Student: What does the surface under this minibinder look like? The target is a bacteriophage protein from Burkholderia multivorans.

Target sequence: MSLTPYMERPLNGGVQKLYRFENGFGASVVQHEFSYGGDTGQWELAVIRFDGDEWYLEYGTDITDDVIGRLDWDEVESLLSQISALQSA

Starting binder: MSARRRNALRQLQGQRKHINDFAERMKAKGADPEVIKLMEEQVELLRKALEDEDISEKAAVNLVKRIRKFLAAHGVWN

In silico complex, binder last:
């Protein structure tokens, strides 16, 4: 299954991909010089919550209370699936 | 402790840790000390918010949003 980012932009000399789901949650998926595993091509994911056009990092889900780093892309996709299944915000 | 207060604490504590850990990684890589100082100032705002026994969930979330937008406007953080 292919997941299309809501937005993708440069960040810290690397890239940030944002994902948005219909349940009000999403993810910030980054790879850059300050991200965990960014220097070896790995990804760092944070759960986010959308409030209209604004968003912020959400630390209160059962998925994680922090960011999750050093992910390969398959692990990112697994987490995106879990986030999309969270009960509505 | 109420569910709303517990959520407020989770947001404040989570962002504080996240920004602090990020700033530590920036220091380790020799990043711009002015940017690191801005990040450490946000950590202090979050520390003070955690000491506020009366802070509402809405106020905590609003602070978390403002800090993200402030740091993003400086091109460094989410």
């Amino acid at each position: 299954m292919s997941l299309t980012p809501y937005m993708e932009r440069p960040l810290n000399g690397g890239v940030q991909k944002l994902y948005r789901f219909e349940n009000g949650f999403g993810a910030s998926v980054v790879q850059h010089e300050f991200s965990y595993g960014g220097d070896t091509g790995q990804w760092e994911l944070a759960v986010i919550r959308f409030d209209g056009d604004e968003w912020y990092l959400e630390y209160g889900t059962d998925i994680t209370d922090d960011v999750i780093g050093r992910l390969d892309w398959d692990e990112v996709e697994s987490l995106l699936s879990q986030i999309s299944a969270l009960q509505s915000a | 402790m109420s569910a709303r207060r517990r959520n407020a604490l989770r947001q404040l504590q989570g962002q504080r840790k996240h920004i602090n850990d990020f700033a530590e990684r920036m220091k380790a890589k020799g990043a711009d000390p002015e940017v690191i100082k801005l990040m450490e100032e946000q950590v202090e705002l979050l520390r003070k918010a955690l000491e506020d026994e009366d802070i509402s969930e809405k106020a905590a979330v609003n602070l978390v949003k403002r800090i993200r937008k402030f740091l993003a406007a400086h091109g460094v953080w989410n």

Tutor: It is a set of strands and their flanking loops, where aromatic residues such as Phe34, Tyr56 and Tyr59 lie among acidic ones such as Glu44, Glu58 and Asp66. The binder covers it with its first helix, third helix and C-terminal tail. All structures and binding effects here are computed, not measured. We call the best design so far the template, and each mutant is made from it.

Student: The first mutant has two swaps in helix 1. Binder Asn7 grazes target Glu58, and binder Phe22 rests against target His32 and Phe34. What's the likely effect of N7K with F22T?

Tutor: Likely a loss in binding, so neither is kept. Neither new residue holds a steady contact. Threonine is probably too small to replace a ring lying against two other rings, though the pairing leaves the blame uncertain.

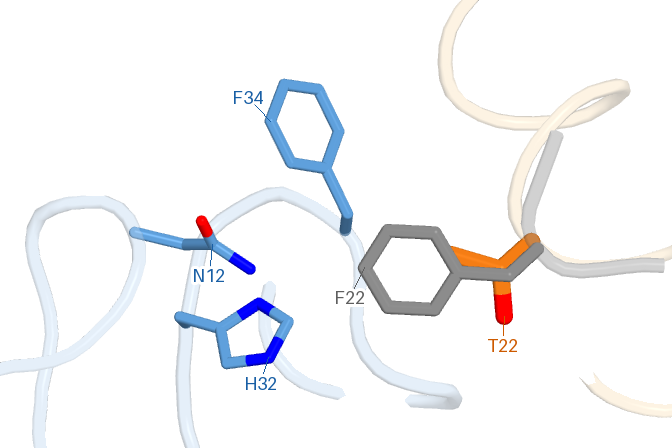
F22T beside target Asn12, His32 and Phe34, with the old side chain gray, the new one orange and target residues blue. Throughout, dashed lines are the polar contacts of just the one model drawn; some don't hold up in repeat predictions, and the text doesn't count them.

Student: His18 in helix 1 hydrogen-bonds to target Tyr59 and touches it and Val67, while the tail's Trp77 leans on target Leu57. Would the binder bind better or worse after H18Y and W77Q?

Tutor: Better, by prediction, and this becomes the template. Tyr18 keeps the packing without the hydrogen bond. Gln77 still touches target Leu57 and adds a hydrogen bond to Ser28. A polar tail may suit those strands, but neither swap is isolated.

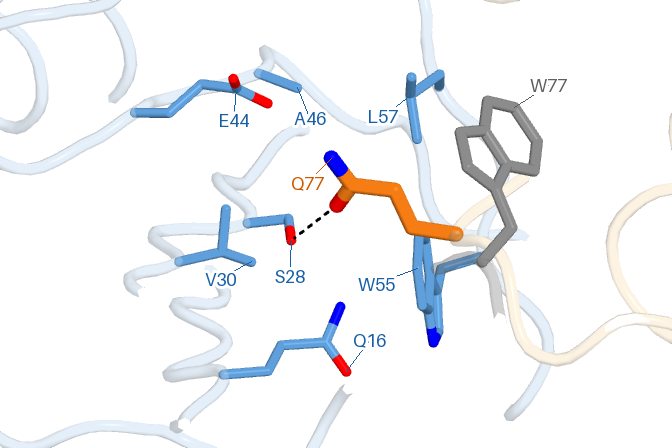
W77Q among target Ser28, Trp55, Leu57 and their neighbours.

Student: Gln15 in helix 1 only brushes target Tyr59. Might the Q15W mutant be expected to bind more poorly?

Tutor: Yes, much poorer binding is expected. Trp15 reaches target Leu57, but the pose shifts, and binder Gln11 loses its hold on target Glu58 and Tyr59. The bulky ring seems to fit only by displacing the binder.

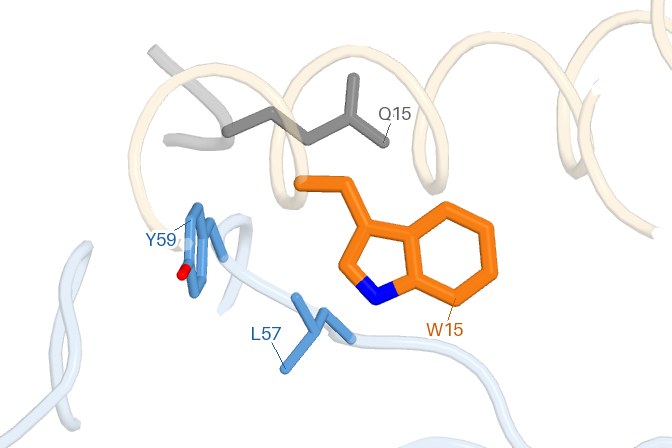
Q15W near target Leu57 and Tyr59.

Student: Binder Gln11 hydrogen-bonds to target Glu58 and the Tyr59 backbone, and the tail's Gly75 skims target Leu11 and Asn12. Would a mutant with Q11L and G75P outcompete the template?

Tutor: No, it is predicted to lose badly. Pro75 gains a backbone hydrogen bond to target Asn12, but the binder's new Leu11 merely grazes target Leu57. Leucine's side chain cannot make glutamine's hydrogen bonds, a plausible cause, though proline may also constrain the tail.

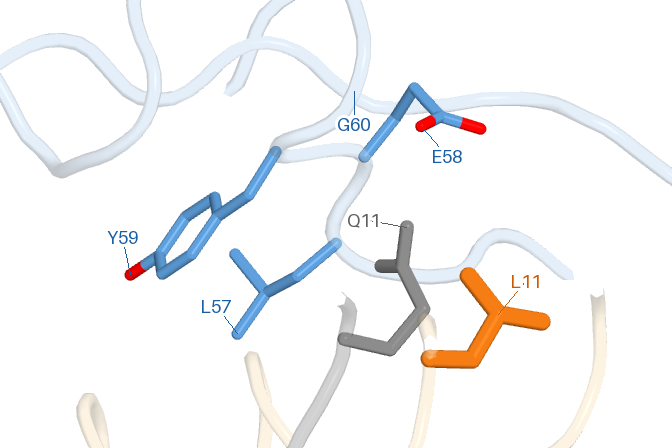
Q11L with target Leu57, Glu58, Tyr59 and Gly60.

Student: Val76 in the tail has no lasting target contact. How would binding shift if the binder took on V76M?

Tutor: It would likely weaken. Met76 finds no steady partner either. Its tail neighbours gain contacts while binder Tyr18 comes off target Tyr59, and these changes don't clearly explain the result.

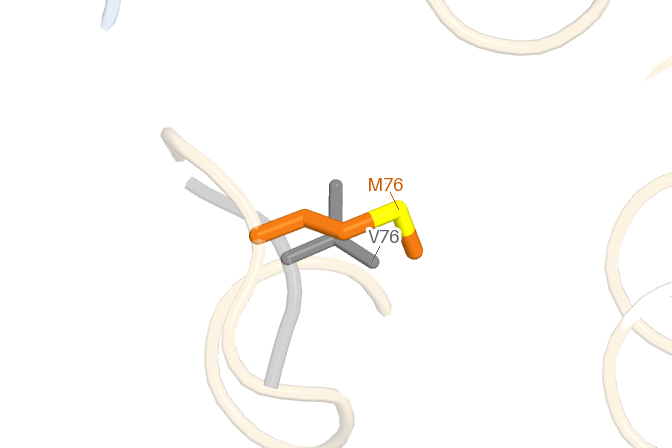
V76M, with no target residue near enough to draw.

Student: In helix 1, Gly14 just meets target Tyr59 and Asp65, and Lys29 lies against target Glu33 and Phe34. Suppose G14K and K29M were present. Would this become a poorer binder?

Tutor: Yes, a far poorer one in the prediction, with no reliable placement on the target. Lysine may crowd a spot where glycine left room, and methionine removes a positive charge beside an acidic loop. Either could be responsible.

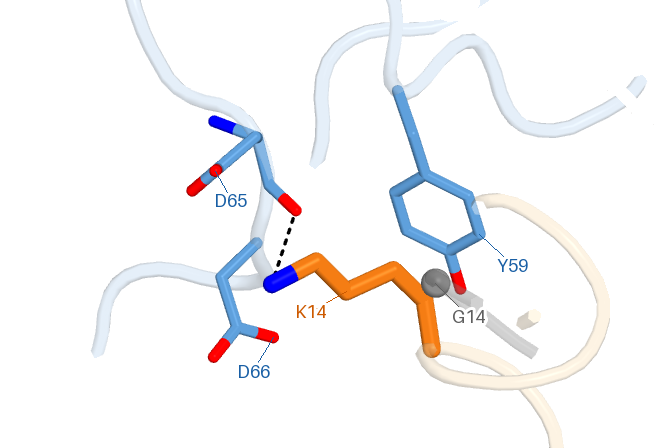
G14K beside target Tyr59, Asp65 and Asp66.

Student: Arg68 in helix 3 rests on target Tyr56, and the binder's last residue, Asn78, pairs backbone to backbone with target Leu57. What's the likely effect of R68Q with N78G?

Tutor: Likely a large loss in binding, and the pose becomes uncertain. A shorter side chain at 68 and a floppier terminus might both loosen this end of the interface, but their effects can't be separated.

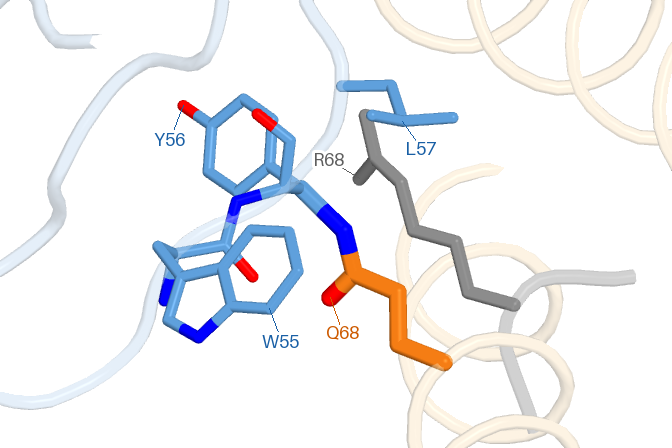
R68Q next to target Trp55, Tyr56 and Leu57.

Student: Starting from that same backbone bond to target Leu57, would the binder bind better or worse after N78D alone?

Tutor: Much worse, according to the model. Asp78 loses the bond and makes only glancing contact with target Arg9, Gln16 and Trp55. Since the two side chains are similar in size, the added negative charge is the likely problem on this acid-rich surface.

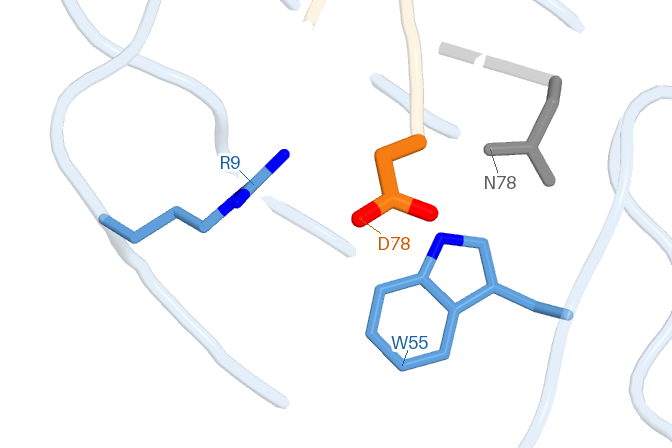
N78D near target Arg9 and Trp55, with the old binder overlaid on the new pose.

Student: Arg25 in helix 1 forms a salt bridge with target Glu44, touches Phe34 and hydrogen-bonds to its backbone. Might R25E be expected to bind more poorly?

Tutor: Yes, far poorer binding is expected, and no trustworthy pose emerges. Reversing the charge presumably turns attraction to target Glu44 into repulsion, while also removing a hydrogen-bond donor.

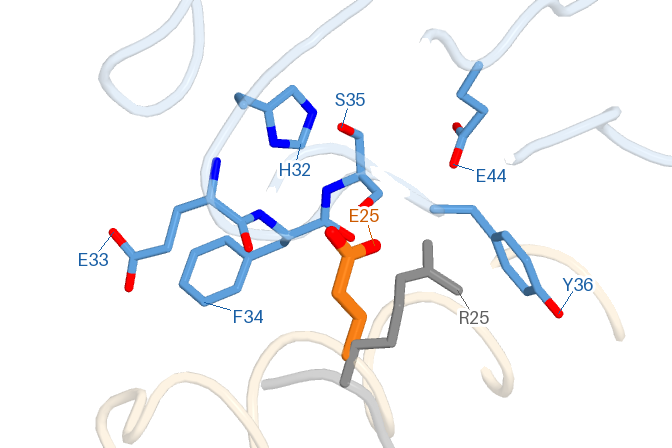
R25E overlaid on the earlier design's pose, near target Phe34, Tyr36 and Glu44.

Student: What about a ring in place of that arginine, beside target Phe34 and Glu44? Would R25Y outcompete the template?

Tutor: No, it is expected to lose heavily, and the model can't place it with confidence. Avoiding a negative charge is apparently insufficient, as tyrosine cannot supply the salt bridge.

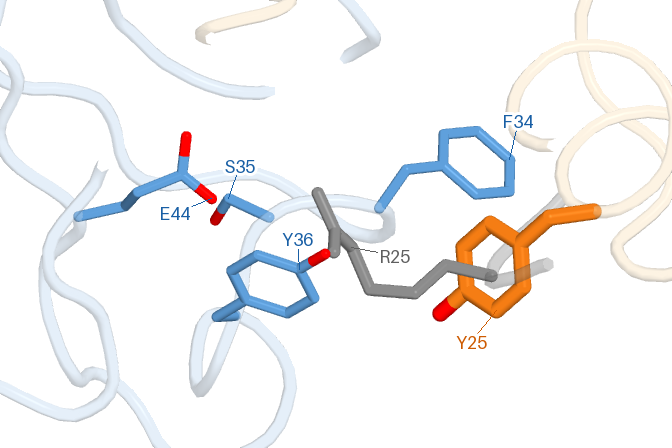
R25Y with target Phe34, Ser35, Tyr36 and Glu44.

Student: Asp21 in helix 1 sits close to target Asp66. How would binding shift with D21G?

Tutor: It is predicted to strengthen, so Gly21 joins the template. It lightly touches target Tyr36, binder Lys17 moves its salt bridge from target Asp66 to Asp65, and binder Arg10 meets target Gly60. Relieving repulsion between two acids probably outweighs glycine's usual cost to a helix.

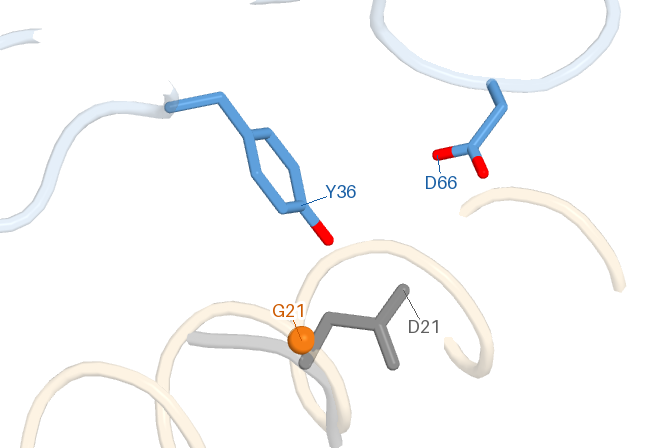
D21G near target Tyr36 and Asp66.

Student: Binder Tyr18 now lies against target Leu57, Tyr59 and Val67, while binder Val76 still lacks a steady partner. Suppose Y18H and V76M were present. Would this be a poorer binder?

Tutor: No, a better one by prediction, and both swaps carry forward. His18 regains its hydrogen bond to target Tyr59, Met76 brushes target Leu57, and the tail adds hydrogen bonds to target Arg9 and the Ser28 backbone. V76M alone looked harmful, which points toward histidine, but that was on a different template, so the credit stays uncertain.

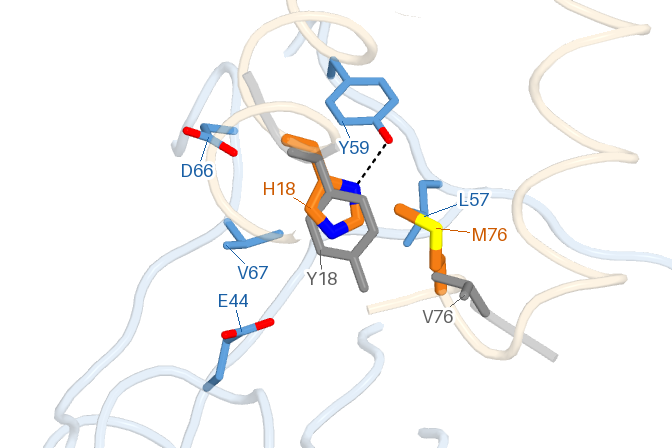
Y18H and V76M with target Glu44, Leu57, Tyr59, Asp66 and Val67.

Student: In this template, binder Arg25 bridges to target Glu44, lies on Tyr36, and hydrogen-bonds to Tyr36 and the Phe34 backbone. What's the likely effect of R25K?

Tutor: Likely a large loss in binding. Lys25 just rests against target Phe34, with none of those polar links. Positive charge alone seems inadequate: arginine's flat guanidinium group can serve several partners at once in a way lysine's amine cannot.

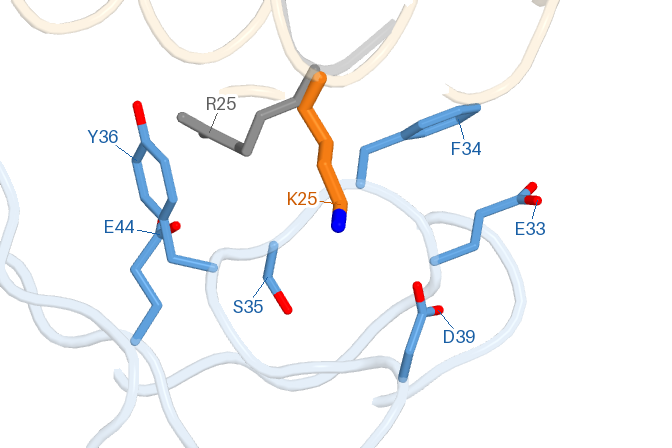
R25K among target Phe34, Tyr36, Asp39 and Glu44.

Student: Ala31, in the loop after helix 1, touches target Phe34. Would A31L outcompete the template?

Tutor: No, it is predicted to fall far behind. Leu31 touches the same ring, while distant hydrogen bonds rearrange, including the loss of binder Gln11's bond to target Glu58. Extra bulk may nudge the binder, though the local contacts don't show why.

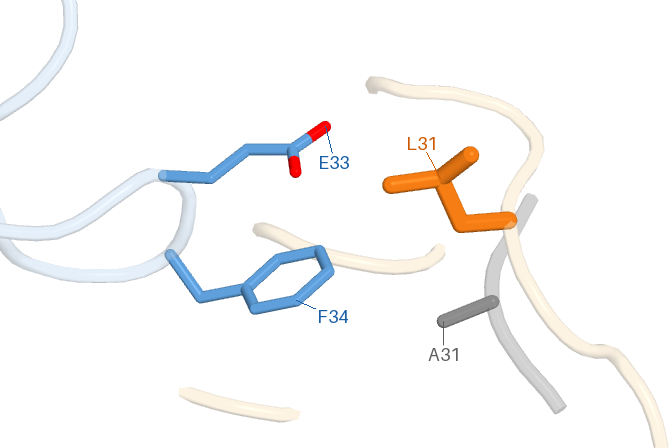
A31L beside target Glu33 and Phe34.

Student: Binder Phe22 still sits against target His32 and Phe34. How would binding shift with F22N?

Tutor: It would likely weaken sharply. Asn22 holds no stable contact, and binder Arg25 loses its hydrogen bonds to target Phe34 and Tyr36. As with threonine, a small polar residue loses the packing, which may also help position the arginine.

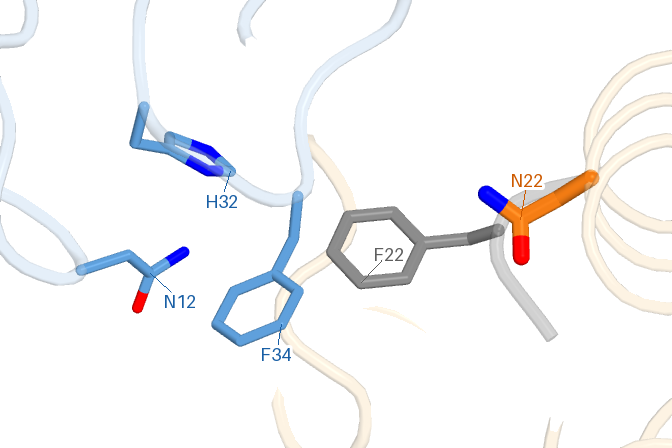
F22N near target Asn12, His32 and Phe34.

Student: Binder Arg68 leans on target Tyr56. Binder Asn78 now nestles against target Val30 and Ala46, hydrogen-bonding to Ser28, His32 and Glu44. Suppose R68L and N78D were present. Would this be a poorer binder?

Tutor: Yes, a much poorer one is predicted. Leu68 keeps the contact with target Tyr56, but Asp78 loses the hydrogen bonds and puts its charge beside target Glu44. That fits the result for N78D alone, without clearing the leucine.

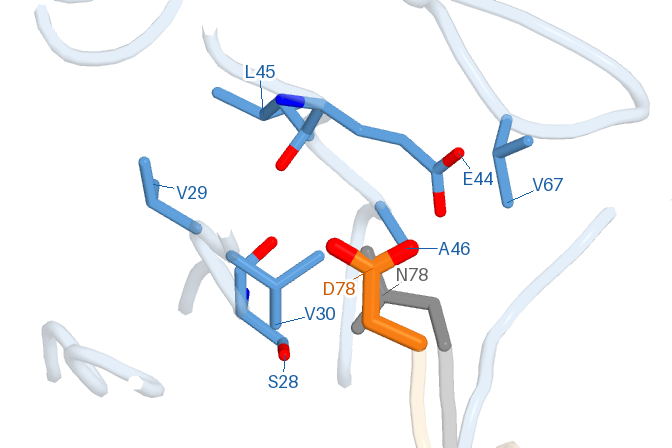
N78D among target Ser28, Val30, Glu44 and Ala46.

Student: Binder Lys29 lies along target Glu33 and Phe34 and now forms a salt bridge with Asp39. What's the likely effect of K29I?

Tutor: Likely a steep loss in binding. Ile29 retains only the contact with target Phe34. Lysine probably suits this loop because its long stem touches the ring while its charged tip reaches an acid.

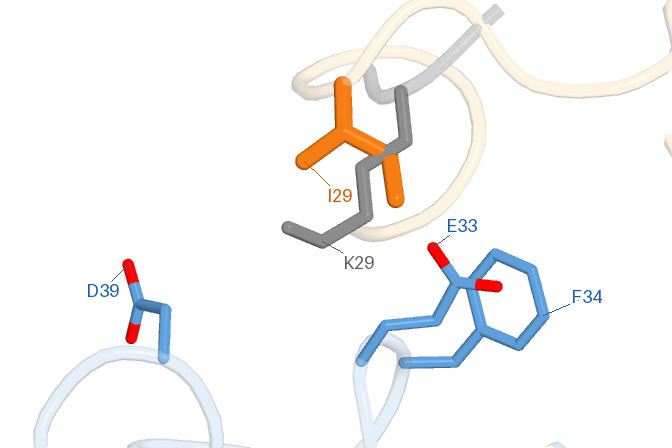
K29I with target Glu33, Phe34 and Asp39.

Student: Lys17 in helix 1 touches target Asp65 and Asp66, bridging to Asp65, and binder Arg25 holds target Phe34, Tyr36 and Glu44. Would the binder bind better or worse after K17H and R25W?

Tutor: Far worse, the model suggests, with no dependable pose. Both swaps remove a positive residue from a salt bridge. The other replacements of Arg25 suggest that losing it could be enough, so histidine's share is unknown.

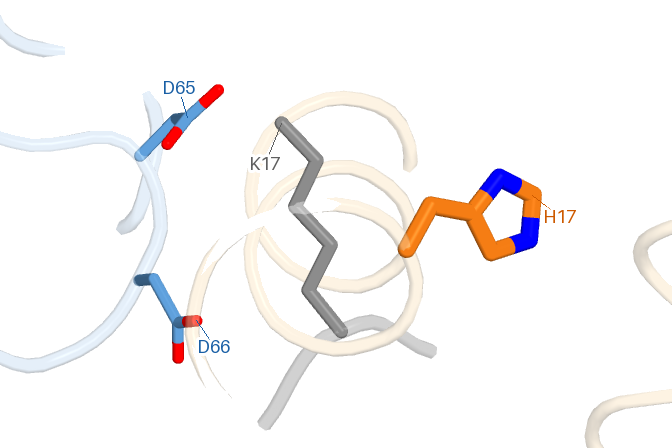
K17H overlaid on the earlier design's pose, beside target Asp65 and Asp66.

Student: Which design comes out best overall?

Tutor: The template carrying D21G, V76M and W77Q, with position 18 back to histidine. It is predicted to bind far better than the start, and its interface is modelled with confidence.

Final binder: MSARRRNALRQLQGQRKHINGFAERMKAKGADPEVIKLMEEQVELLRKALEDEDISEKAAVNLVKRIRKFLAAHGMQN

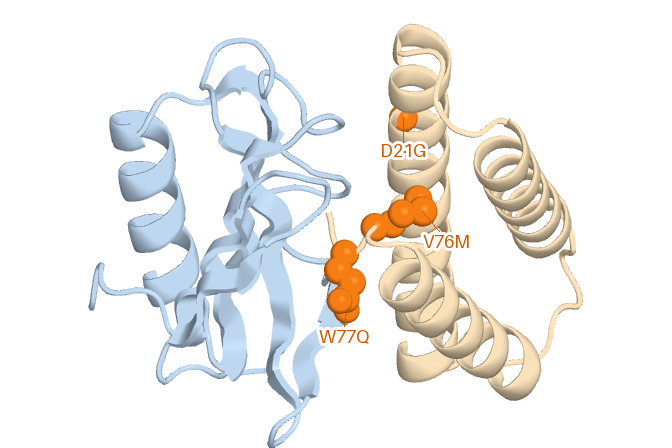
The whole final complex, with the target pale blue, the binder pale orange and the side chains that differ from the start as orange spheres.

Student: So what does this target want from a binder?

Tutor: The predictions favor a first helix that engages both rings and acids. Arg25 ties together target Phe34, Tyr36 and Glu44, Phe22 supplies a ring against target His32 and Phe34, and Lys29 reaches target Asp39. Earlier in that helix, Gln11 and His18 offer hydrogen bonds around target Glu58 and Tyr59, and Lys17 pairs with target Asp65, although none of those three is varied alone.

Beyond that helix, they favor keeping Arg68 against target Tyr56 and ending the tail with neutral polar side chains, especially Asn78 beside target Ser28 and Glu44. They disfavor acids at binder positions 21, 25 and 78, extra bulk at 15 and 31, small polar residues at 22, and trading the charge at 29 for a hydrophobic side chain. At 25, even lysine is predicted to be a poor substitute for arginine.